Reading mutations in a nanobody against an FAD-binding domain

The target is an FAD-binding FR-type domain-containing protein from Cytophagales, possibly a single domain of it: MSRFHKLKIKHIARETPDCVRVTLDVPAELRETFRFTQGQYLTFRRQHNGEELRRSYSLCSSPLDGEWQVAIKKVPDGRFSTLAVENLRAGEELEVMPPAGHFHTALPAANAT

The starting nanobody is: QVKLEESGGGSVQTGGSLRLTCAASGRIVKIIDMGWFRQAPGKEREFVSGIRWSGGRTGYADSVKGRFTISRDNAKNTVDLQMNSLKPEDTAIYYCAADIMLEEDGEEYPEAYWGQGTQVTVSS

This is the structural model for those sequences.
């Protein structure tokens, strides 16, 4: 049973005016727990105006690079995506569930490259 | 809220057949992939079979290839697992699993789901 862990934002890169790439700092003791393969996603939660918001974003870094990155694009009226693009900063904490996705190994993406 | 409901489990003799069905219901944007895992007593849950919804590509564990067939019904959001030539080693709880695209606030995102499981028992 997976639970949320508090992880610091290591870096935020703005890819476009409406899209950020968030890099998480995964401490050594959690790296086995956060091990992933391509095609998996991270789930985030955050309180916003007295309501819990949960969203999942695909890991967009290679597992071989030892980095945990997700891309978040702001969408119209998207509460979490707007908060992410406009308000998140390096050094802040996010509550993050370990990587999920049932069939990443058995039905890998059919991408050539 | 998304639910996965399994049916079709039961008891059969060695060499028999069973057909499992899993239905996904609730507010679903689309199914990403769906399939089956199993867990025998004292063992870890293991992959049995899956189907990628887009394009219908299938996968099977080596231990069931040639004996089990997965199929889907796009209109009903169901998968079936036809299990033939059953062996005592196939005895386990079979769990439906799915990765499903949801939507809230105009944001689409995947979530992973398990069914409650259905017992399959194959006697000697």

The site includes target strand residues Tyr41, Arg55 and Ser56, a helix beginning at Arg79, and a loop carrying His102 and Phe103. The binder reaches it mainly through CDR3, helped by CDR1, CDR2 and the framework. Numbering runs sequentially along each chain, without an antibody scheme. All structures and outcomes here are predictions, and real binding may differ. Each mutant is built on and compared with the incumbent, the best design so far. Mutations are always in the binder.

Problem. Gly59 in CDR2 only grazes target Leu107. What does Gly59→Asp do?

Solution. The predicted effect is negative. Asp59 finds no steady partner, and binder Arg52 and Arg57 lose their hold on target Leu107 and Pro108. In this setting, the carboxylate may disturb the neighboring arginines without offering anything in return.

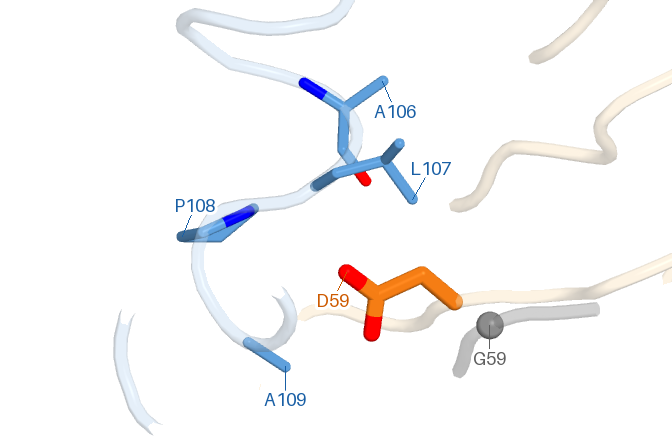
Gly59→Asp near target Leu107 and Pro108, with the old side chain gray, the new one orange and target residues blue. Only one of the repeated predictions is pictured each time, with dashes for its possible hydrogen bonds; the discussion ignores those that don't recur across predictions.

Problem. In CDR3, Asp99 hydrogen-bonds to target Tyr41 and the His102 backbone, Pro110 rests on Tyr41 and Ser56, and Ala112 contacts Tyr41 and His102. How does Asp99→Tyr/Pro110→Ile/Ala112→Glu fare?

Solution. It outperforms in silico and becomes the incumbent. The pose shifts: Tyr99 lies along target Ala100 through Phe103, Ile110 retains proline's packing and backbone hydrogen bond to Ser56, and Glu112 has no steady contact. Binder Ile32 and Met101 gain packing on target Gly101 and Tyr41, respectively. Broader nonpolar contact probably helps, though no single mutation can be credited.

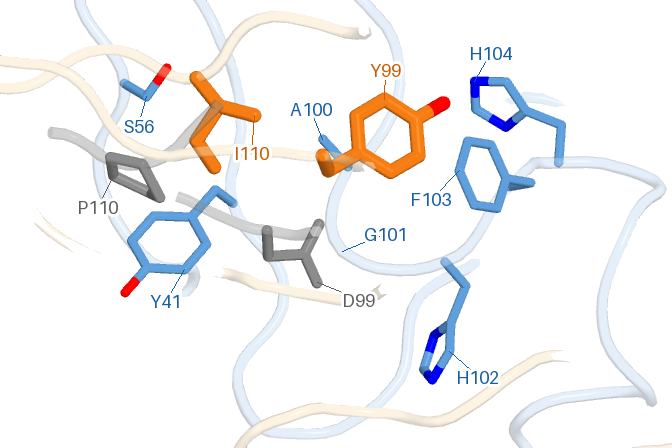
Asp99→Tyr and Pro110→Ile with target Tyr41, Ser56 and Ala100 through His104.

Problem. Ile110 sits against target Tyr41 and Ser56. What follows from Ile110→Asn?

Solution. The mutant is a far poorer predicted binder, with no reliable placement on the target. Asparagine is similar in size but polar, so this spot likely needs a hydrocarbon surface.

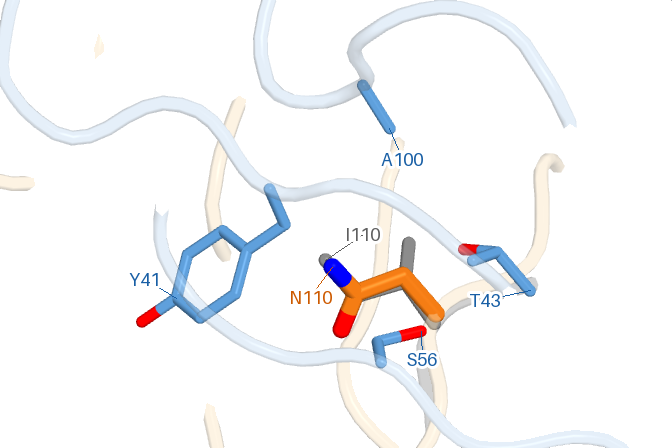
Ile110→Asn, overlaid on the earlier pose, near target Tyr41 and Ser56.

Problem. Ile32 in CDR1 touches target Tyr41 and Gly101, Gly50 in CDR2 brushes Leu107, and Tyr99 covers Ala100 through Phe103. What about Ile32→Thr/Gly50→Thr/Tyr99→Arg?

Solution. This mutant underperforms in silico. Thr32 keeps only target Tyr41, and Thr50 just reaches Phe103. Arg99 packs on Phe103 and hydrogen-bonds to the target's Pro99 backbone. Thinner coverage around target Gly101 may contribute, but the mutations cannot be separated.

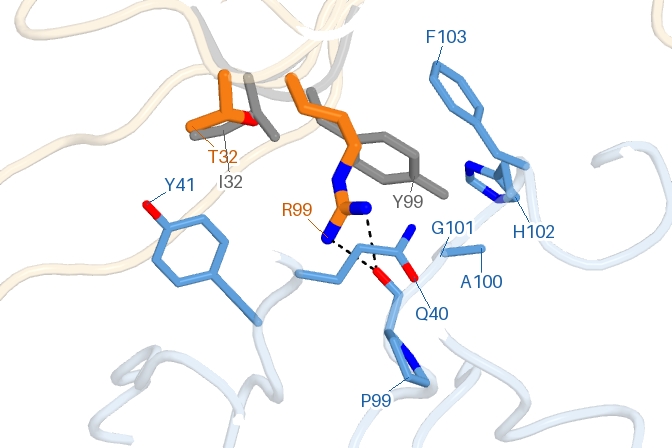
Tyr99→Arg and Ile32→Thr with target Tyr41 and Pro99 through Phe103.

Problem. In CDR3, Ala97 touches target Phe103 and Gly106 skims Val75. Glu107 forms a salt bridge with target Arg55 and hydrogen-bonds to Ser81 and the backbone of Arg79 through Ser81. How does Ala97→Tyr/Gly106→Pro/Glu107→Leu compare?

Solution. The predicted effect is strongly negative, and no dependable pose emerges. Leucine cannot make glutamate's polar bonds, although tyrosine's bulk or proline's rigidity could also be responsible.

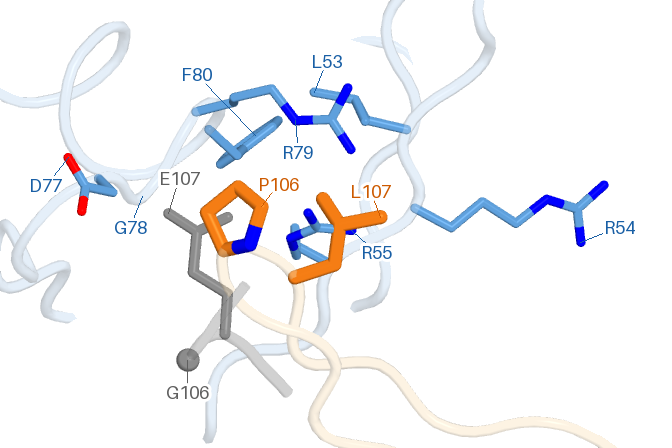
Glu107→Leu and Gly106→Pro, overlaid on the earlier pose, near target Arg55, Arg79 and Phe80.

Problem. Tyr99 lines the target's Ala100–Phe103 loop, while Tyr109 in CDR3 leans on Arg54 and Arg55. What is the effect of Tyr99→Arg/Tyr109→Leu?

Solution. The prediction is essentially unchanged, and the incumbent stays. Arg99 retains only target Phe103, while Leu109 packs on both arginines. Position 109 apparently can do without a ring, and arginine's long stem may partly replace tyrosine at 99, though opposing effects could be cancelling.

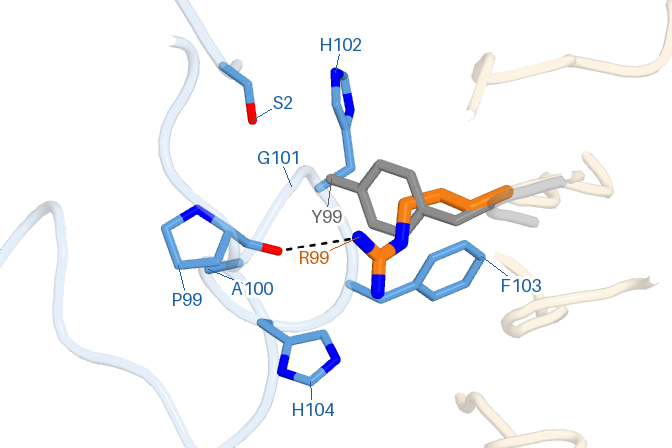
Tyr99→Arg beside target Pro99 through His104.

Problem. Glu107 links target Arg55 to the start of the helix, and binder Glu108 pairs backbone to backbone with target Ser56. What happens with Glu107→His/Glu108→Thr?

Solution. It underperforms severely in silico, leaving its position on the target uncertain. Threonine could in principle keep a backbone bond, so suspicion falls on the lost negative charge at 107, without isolating it.

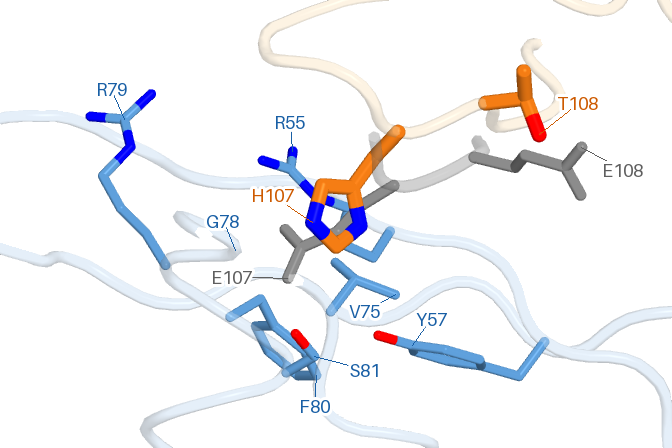
Glu107→His and Glu108→Thr near target Arg55 and Gly78 through Ser81.

Problem. Arg57 in CDR2 has no steady target contact in the incumbent. What does Arg57→Ser do?

Solution. The mutant is a better predicted binder and is carried forward. Ser57 makes no lasting contact either. Framework Phe47 moves from target Ala106 to His104, and binder Asp33 leaves target Gly101, but these contacts do not clearly explain the gain.

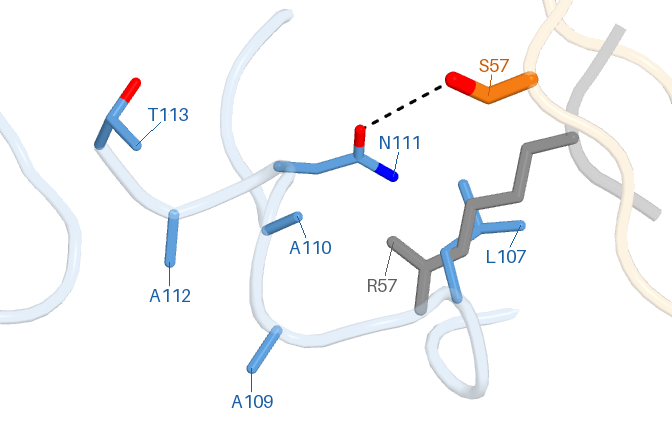
Arg57→Ser with target Leu107 and Ala109 through Thr113.

Problem. Ile110 now packs against target Ala100 as well as Tyr41 and Ser56. How does Ile110→Lys fare?

Solution. The predicted effect is negative, and large. The pose shifts, Lys110 scarcely reaches target Tyr41 and Ser56, and binder Ile32 loses its packing. A long, charged side chain seems ill suited to this mostly nonpolar patch.

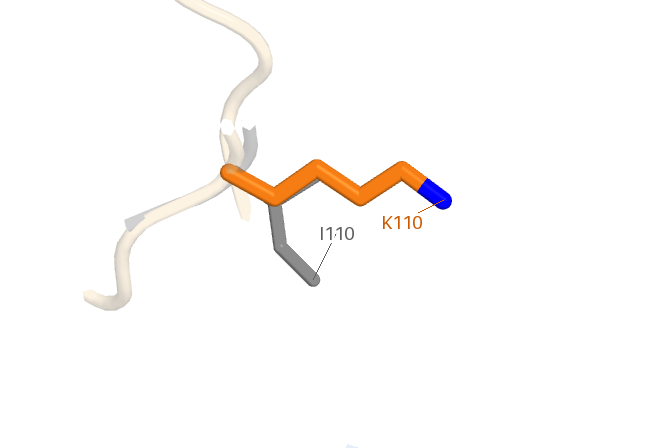
Ile110→Lys, with the old binder overlaid on the new pose and no target residue close enough to draw.

Problem. Gly59 lightly touches target His104 and Leu107, and Tyr109 rests on Arg54 and Arg55. What comes of Gly59→Asp/Tyr109→Phe?

Solution. The pair outperforms in silico and takes over as incumbent. Asp59 hydrogen-bonds to target His104, while Phe109 preserves the packing without a hydroxyl. Aspartate was unfavorable earlier but has a partner in the shifted pose, suggesting that its value depends on context. Either mutation could supply the gain.

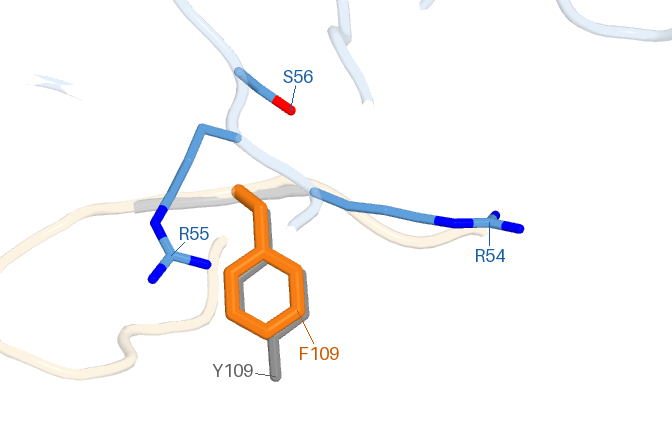
Tyr109→Phe against target Arg54, Arg55 and Ser56.

Problem. Arg52 in CDR2 hydrogen-bonds to target His102 and the His104 backbone, Asp59 bonds to His104, and Ala98 in CDR3 grazes Phe103. What about Arg52→Ser/Asp59→Asn/Ala98→Val?

Solution. This is a poorer predicted binder. Ser52 has no steady contact, Asn59 only brushes target His104, and Val98 remains marginal. Losing the hydrogen bonds to the histidines is the likely cost.

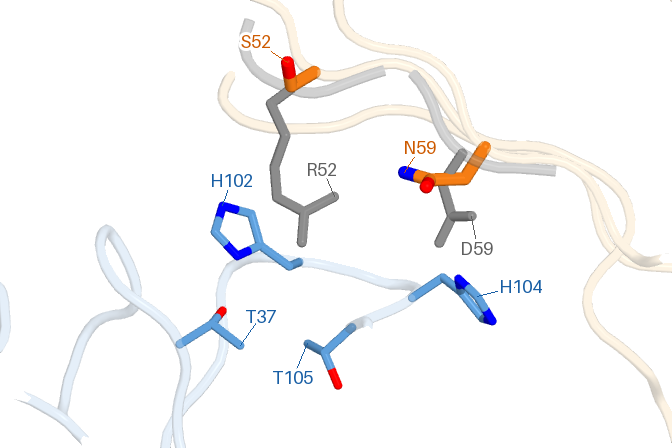
Arg52→Ser and Asp59→Asn near target His102 and His104.

Problem. Glu107 still bonds to target Arg55 and the helix backbone, and packs on Val75, Gly78 and Phe80. What does Glu107→Leu do alone?

Solution. The mutant underperforms badly in silico and has no trustworthy pose, so this mutation alone suffices for a large loss. A helix's first turn exposes backbone NH groups. A carboxylate can satisfy them while pairing with Arg55, which probably explains why leucine is no substitute.

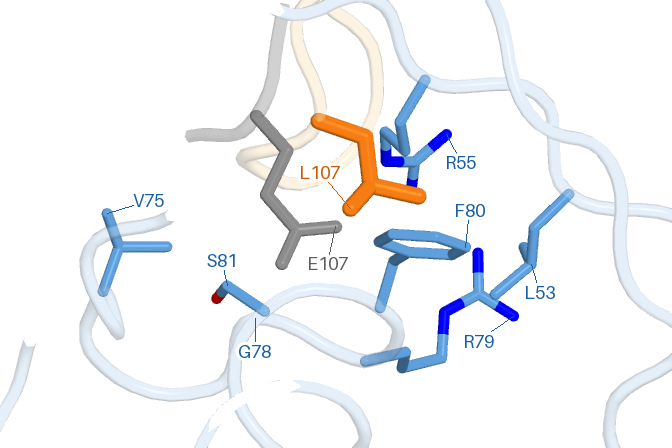
Glu107→Leu, overlaid on the earlier pose, near target Arg55 and Gly78 through Ser81.

Problem. Glu104 in CDR3 forms salt bridges with target Arg55 and Arg79 but lies near the like charge of Glu51. How does Glu104→His compare?

Solution. The predicted effect is neutral, so the incumbent stands. His104 hydrogen-bonds to target Arg55, while binder Asp105 loses its salt bridge to that residue. Relief of repulsion may offset the lost attraction.

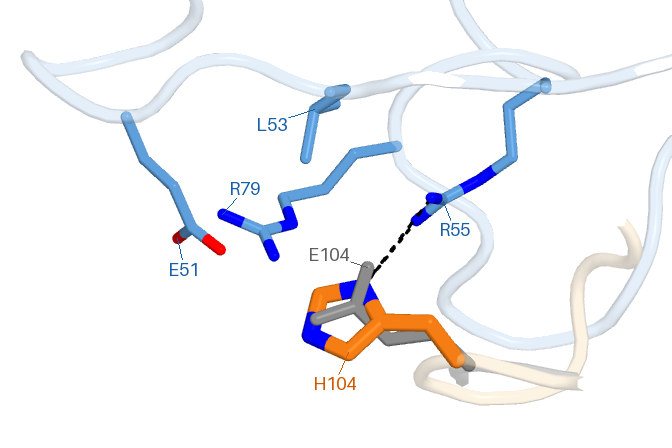
Glu104→His among target Glu51, Arg55 and Arg79.

Problem. Ala97 touches target Phe103, Glu104 pairs with Arg55 and Arg79, and Ile110 contacts Tyr41, Ser56 and Ala100. What follows from Ala97→Val/Glu104→Gln/Ile110→Ser?

Solution. The result is a much poorer predicted binder. Val97 keeps target Phe103, and Gln104 hydrogen-bonds to Glu51 and Arg55. Ser110 bonds to Ser56 but gives up the packing, making it the likeliest cause given the other polar replacements there.

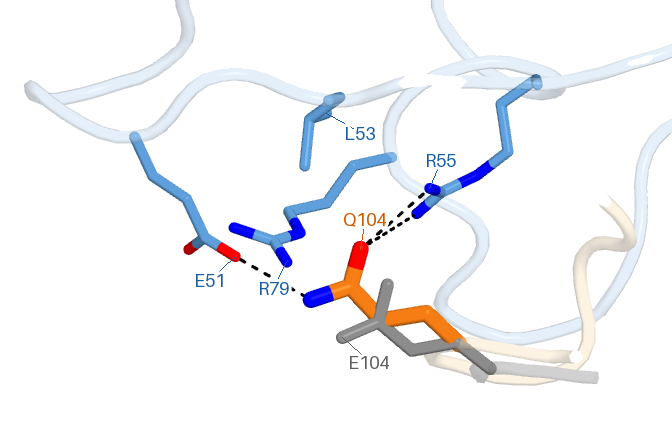
Glu104→Gln with target Glu51, Leu53, Arg55 and Arg79.

Problem. Tyr99 spans target Ala100 through Phe103. What is the effect of Tyr99→Gln?

Solution. The predicted effect is sharply negative. Gln99 hydrogen-bonds to the target's Gly101 backbone but packs on nothing. Arginine at least kept Phe103, so nonpolar contact here appears to matter more than a hydrogen bond.

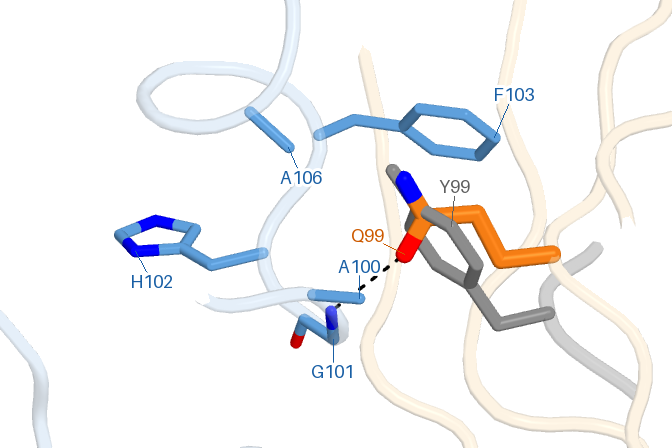
Tyr99→Gln beside target Ala100 through Phe103.

Problem. Arg52 holds target His102 and His104, while Ile110 lies on Tyr41, Ser56 and Ala100. How does Arg52→Lys/Ile110→Asp fare?

Solution. It underperforms in silico by a wide margin. Lys52 keeps only a hydrogen bond to target His102. Asp110 retains Tyr41 and the Ser56 backbone bond but loses Ala100. A charge on this patch is probably costly, and the reduced contact at 52 may add to that.

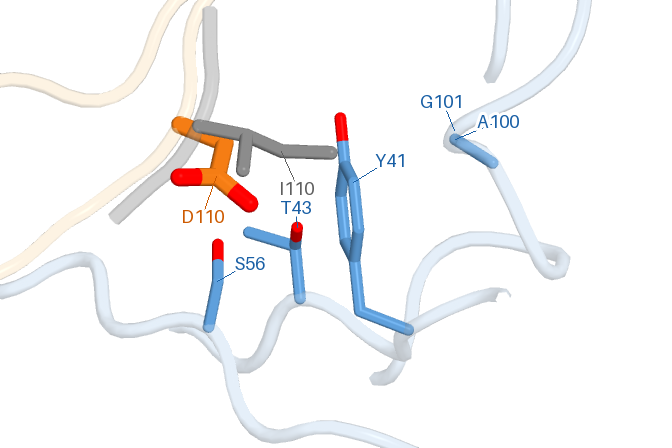
Ile110→Asp near target Tyr41, Ser56 and Ala100.

The best design carries Arg57→Ser/Gly59→Asp/Asp99→Tyr/Tyr109→Phe/Pro110→Ile/Ala112→Glu. It is a far better predicted binder than the start, with a confidently modelled interface: QVKLEESGGGSVQTGGSLRLTCAASGRIVKIIDMGWFRQAPGKEREFVSGIRWSGGSTDYADSVKGRFTISRDNAKNTVDLQMNSLKPEDTAIYYCAAYIMLEEDGEEFIEEYWGQGTQVTVSS

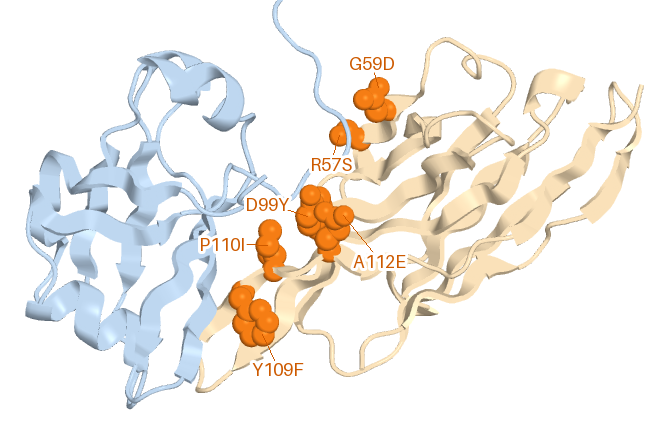
The final complex, with the target pale blue, the binder pale orange and side chains that differ from the start as orange spheres.

The predictions favor a binder with glutamate at 107, bridging target Arg55 and the start of the helix, and a nonpolar side chain such as isoleucine at 110, against target Tyr41, Ser56 and Ala100. They favor tyrosine at 99 along the target's Ala100–Phe103 loop, although arginine is tolerated in one combination. With less direct evidence, they support Arg52 and, in the final pose, Asp59 facing the target's histidines. Serine is preferred to arginine at 57, while 104 accepts histidine and 109 appears to accept various hydrophobic side chains. The changes to avoid are removing the carboxylate at 107, putting a polar or charged residue at 110, and trading the packing at 99 for a hydrogen bond alone.